Mutating a minibinder against the PH domain of human PLEKHN1

The binder covers an exposed strand edge and a neighbouring hydrophobic patch on the PH domain of human pleckstrin homology domain-containing family N member 1. Phenylalanines, leucines and a proline-bearing loop form the patch, and a glutamate lies near each end of the strand.

Target sequence: VVHYAKVQLRFQHSQDVSDCYLELFPAHLYFQAHGSEGLTFQGLLPLTELSVCPLEGSREHAFQITGPLPAPLLVLCPSRAELDRWLYHLEKQTALL

Starting minibinder, 63 residues: MRKSKYSIRLEEDENSFSLIITDKGGDIIFRATLDKSKKKSEKKIEKNKKIIKKLAKEAEKSQ

Modelled complex:
């Protein structure tokens, strides 16, 4: 695994937030997130199909992912340092492809 | 790139209700699943099924 960290995931226009580990592999981004009441979300997303956009001007340390997903996915990092690590690794792995 | 390169489907069986997105090669790239077997009220089960159905509609729209 290239990078691995605990984040919160939130689909756009939703108030529901899920804690999970987000895992970056050389060509894929993986997550398994558990919501309430037996609801589970899993993704194994090819990096070539993703767009990553940092959220600027926000007090949250976050970036948004679009791609083969039902809706844009917001990734909330616990710190600015973790956000910077995610953006660095995602840019680096995407450039290698 | 073609807009319809992903297959989007809903599946239901005795214990689960799922949204599944697959690529052209048949590999699953996204799944949202409701486990119906965990002693939940029918009202809560129906609420969570509506969440999954809404995600399916949004996925079809963005395709």
């Amino acid at each position: 695994v290239v990078h691995y960290a605990k984040v919160q995931l939130r689909f756009q226009h939703s108030q529901d937030v899920s804690d999970c580990y987000l895992e970056l592999f050389p060509a894929h981004l993986y997550f398994q997130a558990h919501g309430s009441e037996g609801l589970t979300f899993q993704g194994l997303l090819p990096l070539t199909e993703l767009s990553v956009c940092p959220l600027e001007g926000s007090r949250e340390h976050a970036f948004q992912i679009t791609g083969p997903l039902p809706a844009p996915l917001l990734v909330l990092c616990p710190s600015r340092a973790e956000l910077d690590r995610w953006l660095y690794h995602l840019e680096k792995q995407t450039a290698l492809l | 790139m073609r807009k319809s390169k992903y297959s989007i489907r809903l599946e239901e069986d005795e214990n689960s209700f799922s949204l599944i997105i697959t690529d052209k090669g048949g590999d699953i790239i996204f799944r949202a699943t409701l486990d119906k077997s965990k002693k939940k009220s029918e009202k809560k089960i129906e609420k969570n099924k509506k969440i999954i159905k809404k995600l399916a509609k949004e996925a079809e729209k963005s395709q």

The binder's third strand pairs with that edge, its I29, R31, T33 and D35 making backbone hydrogen bonds to target L44, Q42, T40 and G38, respectively. Binder F30 reaches into the patch, and the binder's helix runs past target E37, L39 and P70.

All structures and effects on binding described here are computed, not measured. Each variant is made from, and compared with, the best design so far, called the template.

1. What do L19H in the second strand and I51Q in the helix do together? The modelled interface deteriorates sharply. H19 rests against target P70, which leucine only grazed, while Q51 keeps a marginal contact with target L39 and brushes target S14 and D16. Added contacts do not explain the decline. Replacing two hydrophobic side chains with polar ones may weaken the binder's own packing, though neither mutation is tested alone.

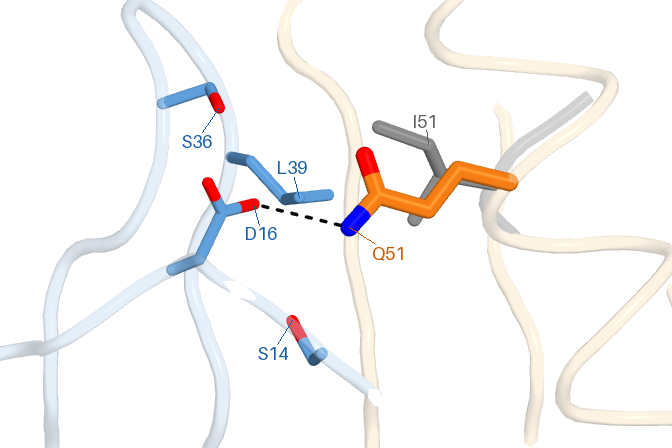
I51Q, with the old side chain in gray, the new one in orange, and target S14, D16, S36 and L39 in blue. Here and below, any dashes link polar atoms that lie close in one sampled model; the description keeps to bonds found in a majority of the models.

2. How does the loop mutation D27M fare? It ranks about level with the template. Aspartate had no consistent target contact, and methionine only skims target L44, probably burying too little surface to matter. The starting design remains the template.

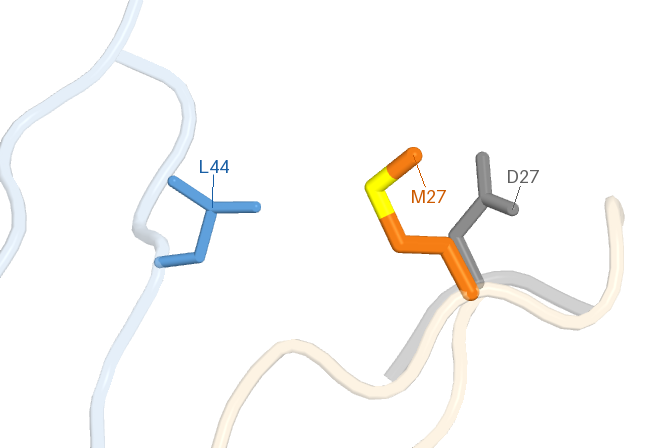
D27M beside target L44.

3. What follows from R31K in the third strand? The ranking is essentially unchanged, and arginine stays. Either residue hydrogen-bonds to target Q42 through backbone atoms, so exchanging one long, positive side chain for another leaves the strand pairing intact.

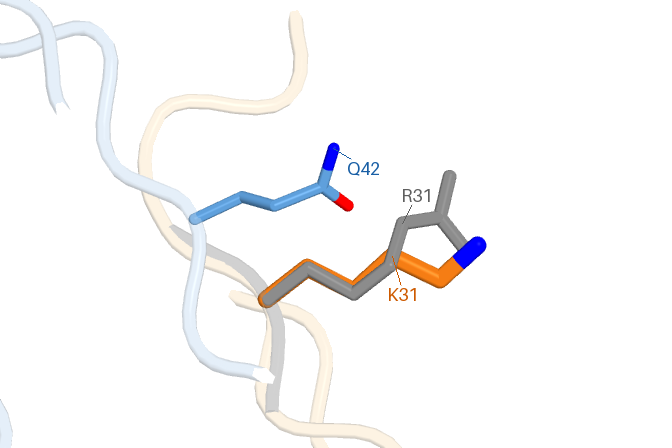
R31K with target Q42.

4. Where does a variant with L19K and the helix mutation L55M rank? It ranks far lower. M55 keeps leucine's packing against target P70 and adds target F11, but K19 loses a faint contact with that proline, and binder N48 loses its hydrogen bond to the backbone of target E37. Both variants with a polar residue at position 19 have now fared badly, suggesting that leucine supports the binder's fold, although M55 could share the blame.

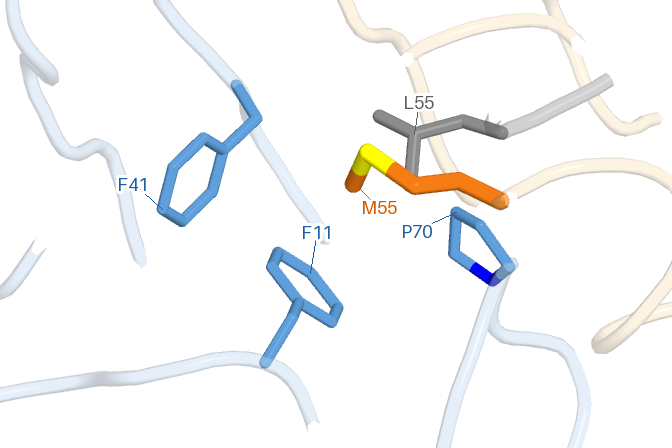
L55M among target F11, F41 and P70.

5. What is the effect of I51Y in the helix? The modelled interface improves, and this variant becomes the template. Isoleucine scarcely reached target L39, whereas tyrosine lies against target F41. The larger aromatic side chain presumably spans the gap between helix and hydrophobic patch, offering a ring surface that neither isoleucine nor the earlier glutamine has.

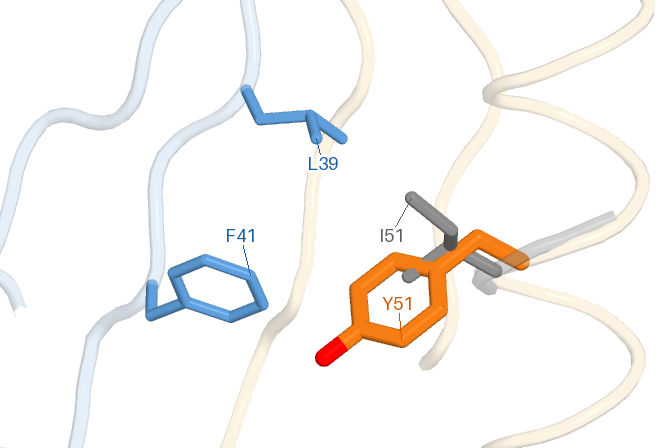
I51Y with target L39 and F41.

6. How does the new template respond to R31E and D35I, both in the third strand? The variant ranks lower and is dropped. The backbone hydrogen bonds to target Q42 and G38 survive, so the contacts offer no explanation. The charge reversal at 31 or the loss of a polar side chain at 35 could be responsible.

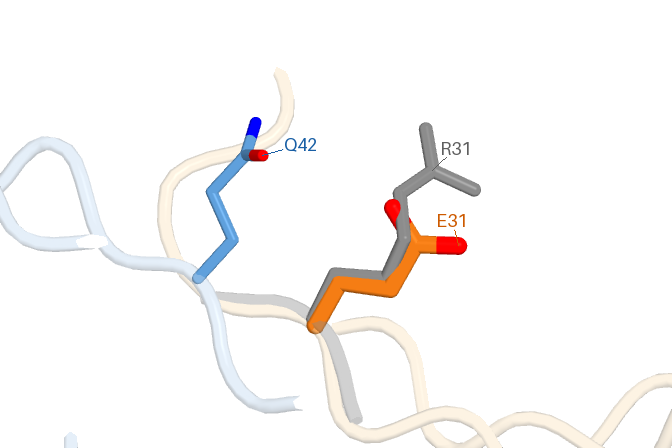
R31E with target Q42.

7. Does S62N, near the end of the helix, alter the ranking? It makes no appreciable difference and is not kept. Serine lightly touched target L69, while asparagine hydrogen-bonds to the backbone of target P70. Elsewhere, binder Y51 replaces N48 in packing against target L39. A hydrogen bond at the rim may bring little because water can satisfy the same groups.

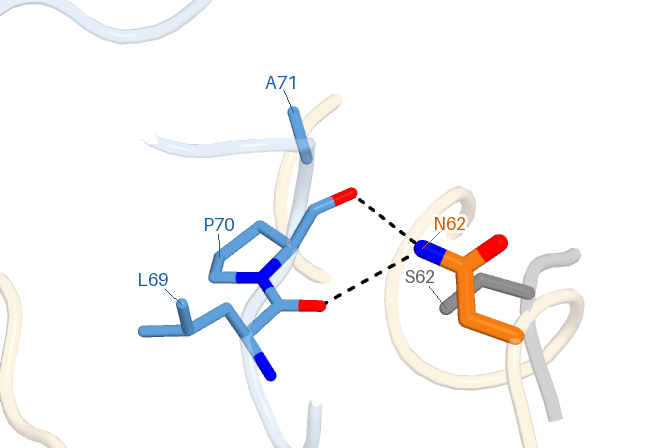
S62N near target L69, P70 and A71.

8. What happens with M1R at the amino terminus and F30Y in the third strand? The modelled interface holds steady, and the template stands. Residue 1 remains marginal near target E49. Y30 preserves packing against target F31, L69 and P70 but loses target F11, while binder E58 gains contact with the proline. An aromatic ring appears to retain most of this position's role even with a hydroxyl added.

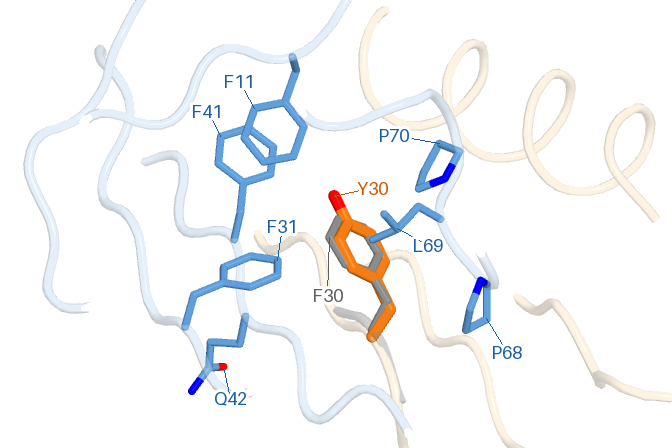
F30Y surrounded by target F11, F31, F41, L69 and P70.

9. How do R31S in the strand and N48K in the helix compare with the template? The pair ranks about the same and is set aside. S31 maintains the backbone bond to target Q42. N48 hydrogen-bonded to target E37 and packed against target L39; K48 instead forms a salt bridge with target D16, bonds to target S36 and leans on E37. One polar network plausibly substitutes for another.

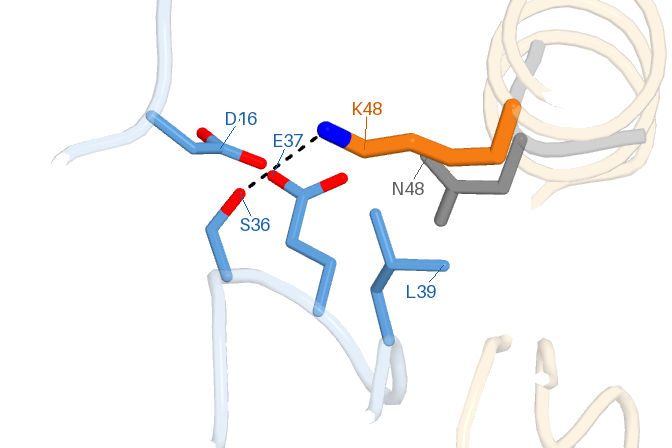
N48K with target D16, S36, E37 and L39.

10. What does K47R in the helix do? It leaves the ranking about where it was, so lysine stays. Arginine forms a salt bridge with target E37, where lysine had no stable partner. Exposed charge pairs often yield little once the costs of shedding water and fixing flexible side chains are paid, which may apply here.

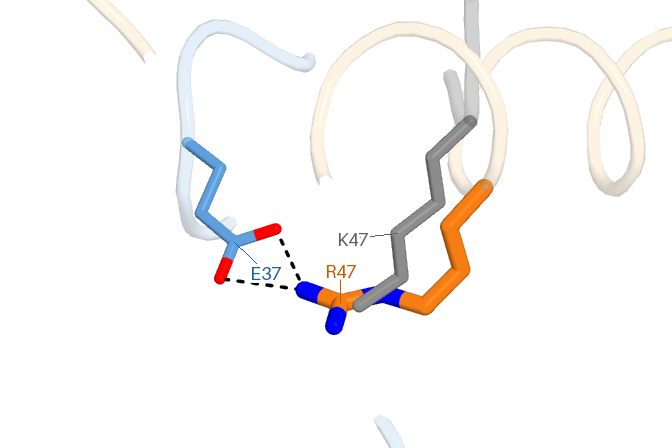
K47R and target E37.

11. What comes of combining L19D with A59F in the helix? The modelled interface deteriorates. F59 covers target P68, L69 and P70, where alanine met only P70, while D19 loses leucine's slight contact with that residue. Histidine, lysine and aspartate at 19 have all accompanied declines, which points to a need for hydrophobicity there. Each came with another mutation, however, so this remains an inference.

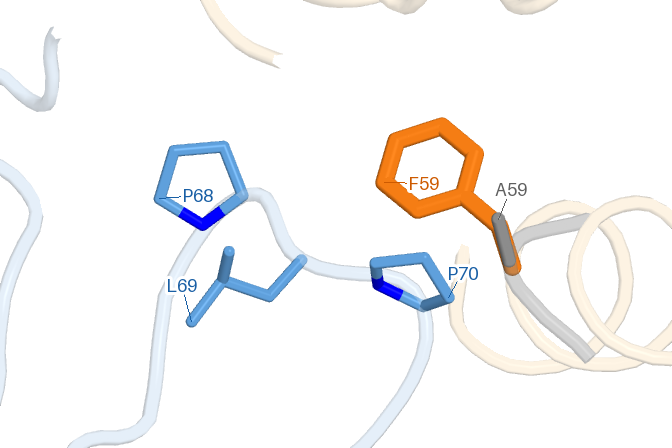
A59F beside target P68, L69 and P70.

12. How does I29F in the third strand fare alongside the loop mutation K40L? The variant roughly ties with the template, which is retained. F29 reproduces isoleucine's backbone bond to target L44 and its packing against target P46 and P68. L40 rests on target E37 as lysine did. Binder I21 and L34 gain packing and N48 loses a hydrogen bond, but the larger ring finds no new partner.

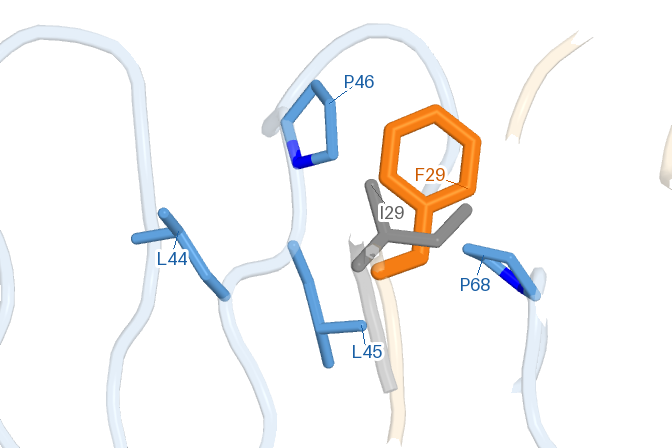
I29F with target L44, L45, P46 and P68.

13. Where do R31H and the helix mutation K44N leave the design? It ranks lower. H31 adds packing and another hydrogen bond to target Q42 while keeping the backbone pairing. N44, however, hardly reaches target E37, against which lysine packed, and binder N48 loses its hydrogen bonds to that glutamate. The loosened hold around E37 is a plausible cause, although the mutations are not separated.

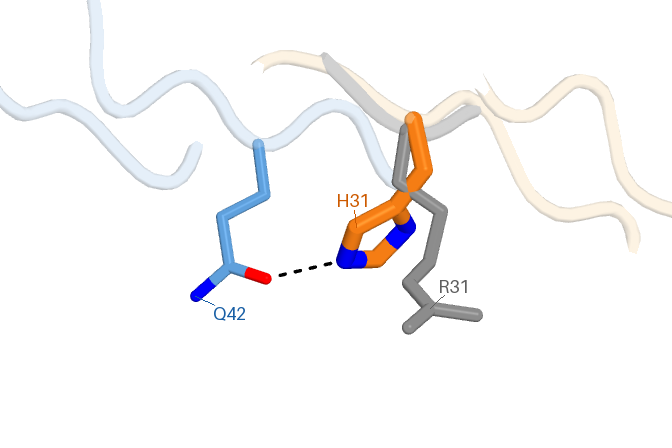
R31H with target Q42.

14. What results from F30D in the strand with N48Y in the helix? This variant ranks far lower. It cannot be placed on the target with confidence, so its contacts are unknown. In the template, F30 nestles among target F11, F31, L69 and P70, where a short, charged aspartate would probably be costly to bury. Tyrosine at 48 may also disrupt the hydrogen bonds that asparagine made to target E37.

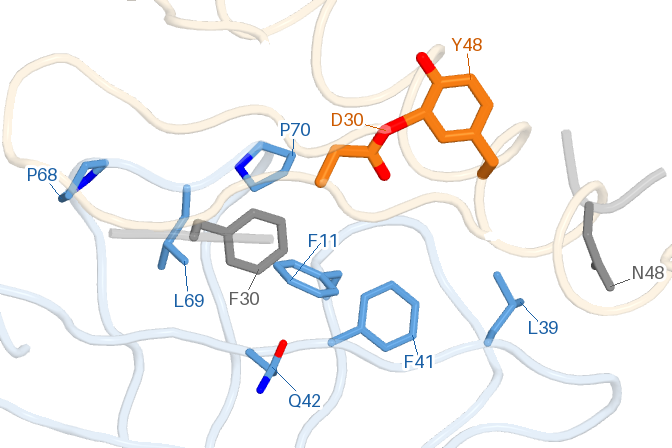
F30D and N48Y laid onto the template's pose, with target F11, L39, F41, L69 and P70.

15. Does K54R in the helix change the modelled interface? It stays much the same, and the mutation is not carried forward. Neither side chain makes a lasting target contact, and the positive charge is preserved.

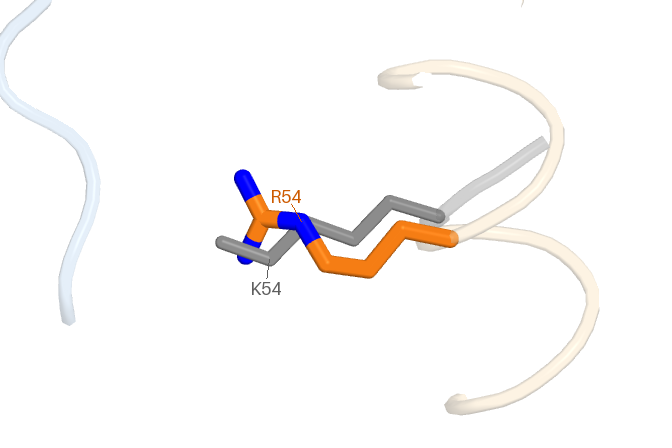
K54R, with no target residue close enough to be drawn.

16. What do I29L in the strand and E58L in the helix produce? The variant ranks higher and becomes the template. L29 keeps the backbone bond to target L44 and the packing against target P46 and P68. L58 settles against target H13, whereas glutamate only grazed target P70. Binder Y51 gains a hydrogen bond to that histidine, binder I21 reaches target L69, and binder N48 trades a bond to target E37 for one to S36. The benefit may come from several small adjustments, and neither mutation can be credited alone.

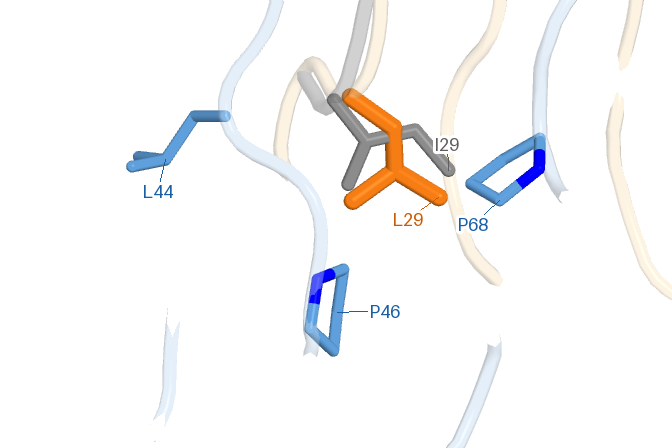
I29L with target L44, P46 and P68.

17. How does this template take K40L together with E60N in the helix? The ranking hardly moves, and neither is kept. Position 40 again contacts target E37 with either side chain, and position 60 stays off the target. Binder Y51 and L58 lose their contacts with target H13, while binder L19 and Q63 gain contacts with target P70 and L69, respectively, perhaps in compensation.

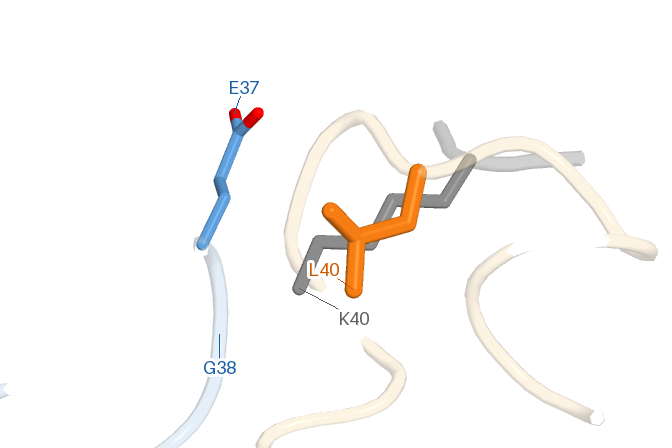
K40L near target E37 and G38.

18. What is the effect of L58N on its own? It ranks on a par with the template, so leucine remains. Asparagine only brushes target P70, and target H13 loses its contacts with binder residues 58 and 51, while binder K44 and N48 regain contacts with target E37. Leucine at 58 thus seems dispensable. The earlier improvement may owe more to L29 or to removing the glutamate.

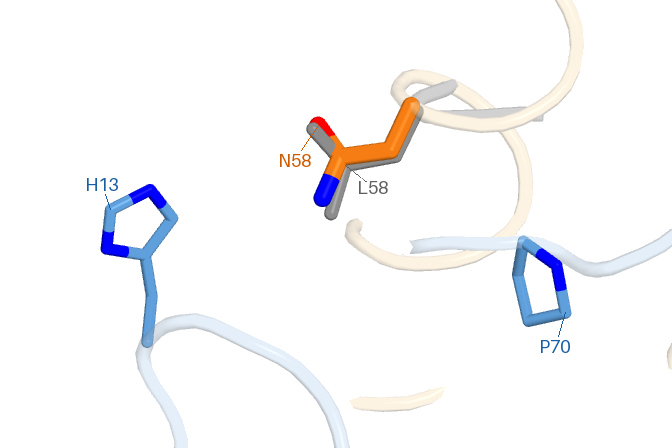
L58N with target H13 and P70.

19. How does K47R behave in the current template? The modelled interface is effectively unchanged. Here neither lysine nor arginine holds a target contact. The salt bridge seen in variant 10 does not recur, consistent with its being incidental.

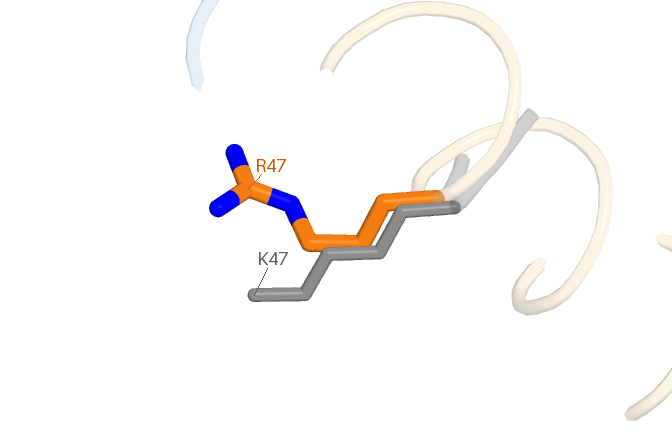
K47R, with no target residue near enough to be shown.

The best design is variant 16, which carries I29L, I51Y and E58L. It ranks far higher than the starting design, and its interface is predicted with confidence.

Final sequence: MRKSKYSIRLEEDENSFSLIITDKGGDILFRATLDKSKKKSEKKIEKNKKYIKKLAKLAEKSQ

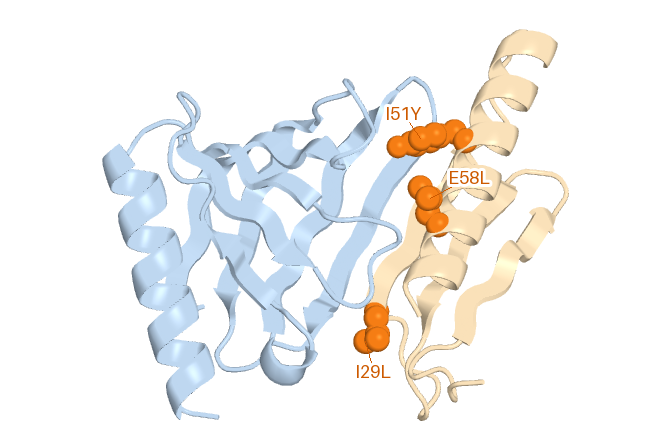
The final complex, with the target in pale blue, the binder in pale orange and the side chains that differ from the start as orange spheres.

The predictions favor a binder whose strand residues 29, 31, 33 and 35 pair with the target backbone from G38 to L44, with hydrophobic side chains covering the adjacent patch. They favor an aromatic ring at binder position 30 and tyrosine at 51 against target F41, the only mutation to improve the modelled interface by itself. Position 29 suits a hydrophobic residue against target P46 and P68, with leucine in the best design. Binder I21, A32, I52, L55 and A59 extend the nonpolar contact. At the margins, binder K5 and Y6 engage target E49, and a polar residue at 48 meets target S36 and E37.

The predictions argue against polar or charged residues at binder position 19, aspartate at 30, and weakening the contacts around target E37, though each caution rests on paired mutations. R31E with D35I is also disfavored. Extra salt bridges or hydrogen bonds at the rim bring little predicted benefit, so the preference is for preserving the strand pairing and the binder's hydrophobic interior while filling the space over the target's aromatic patch.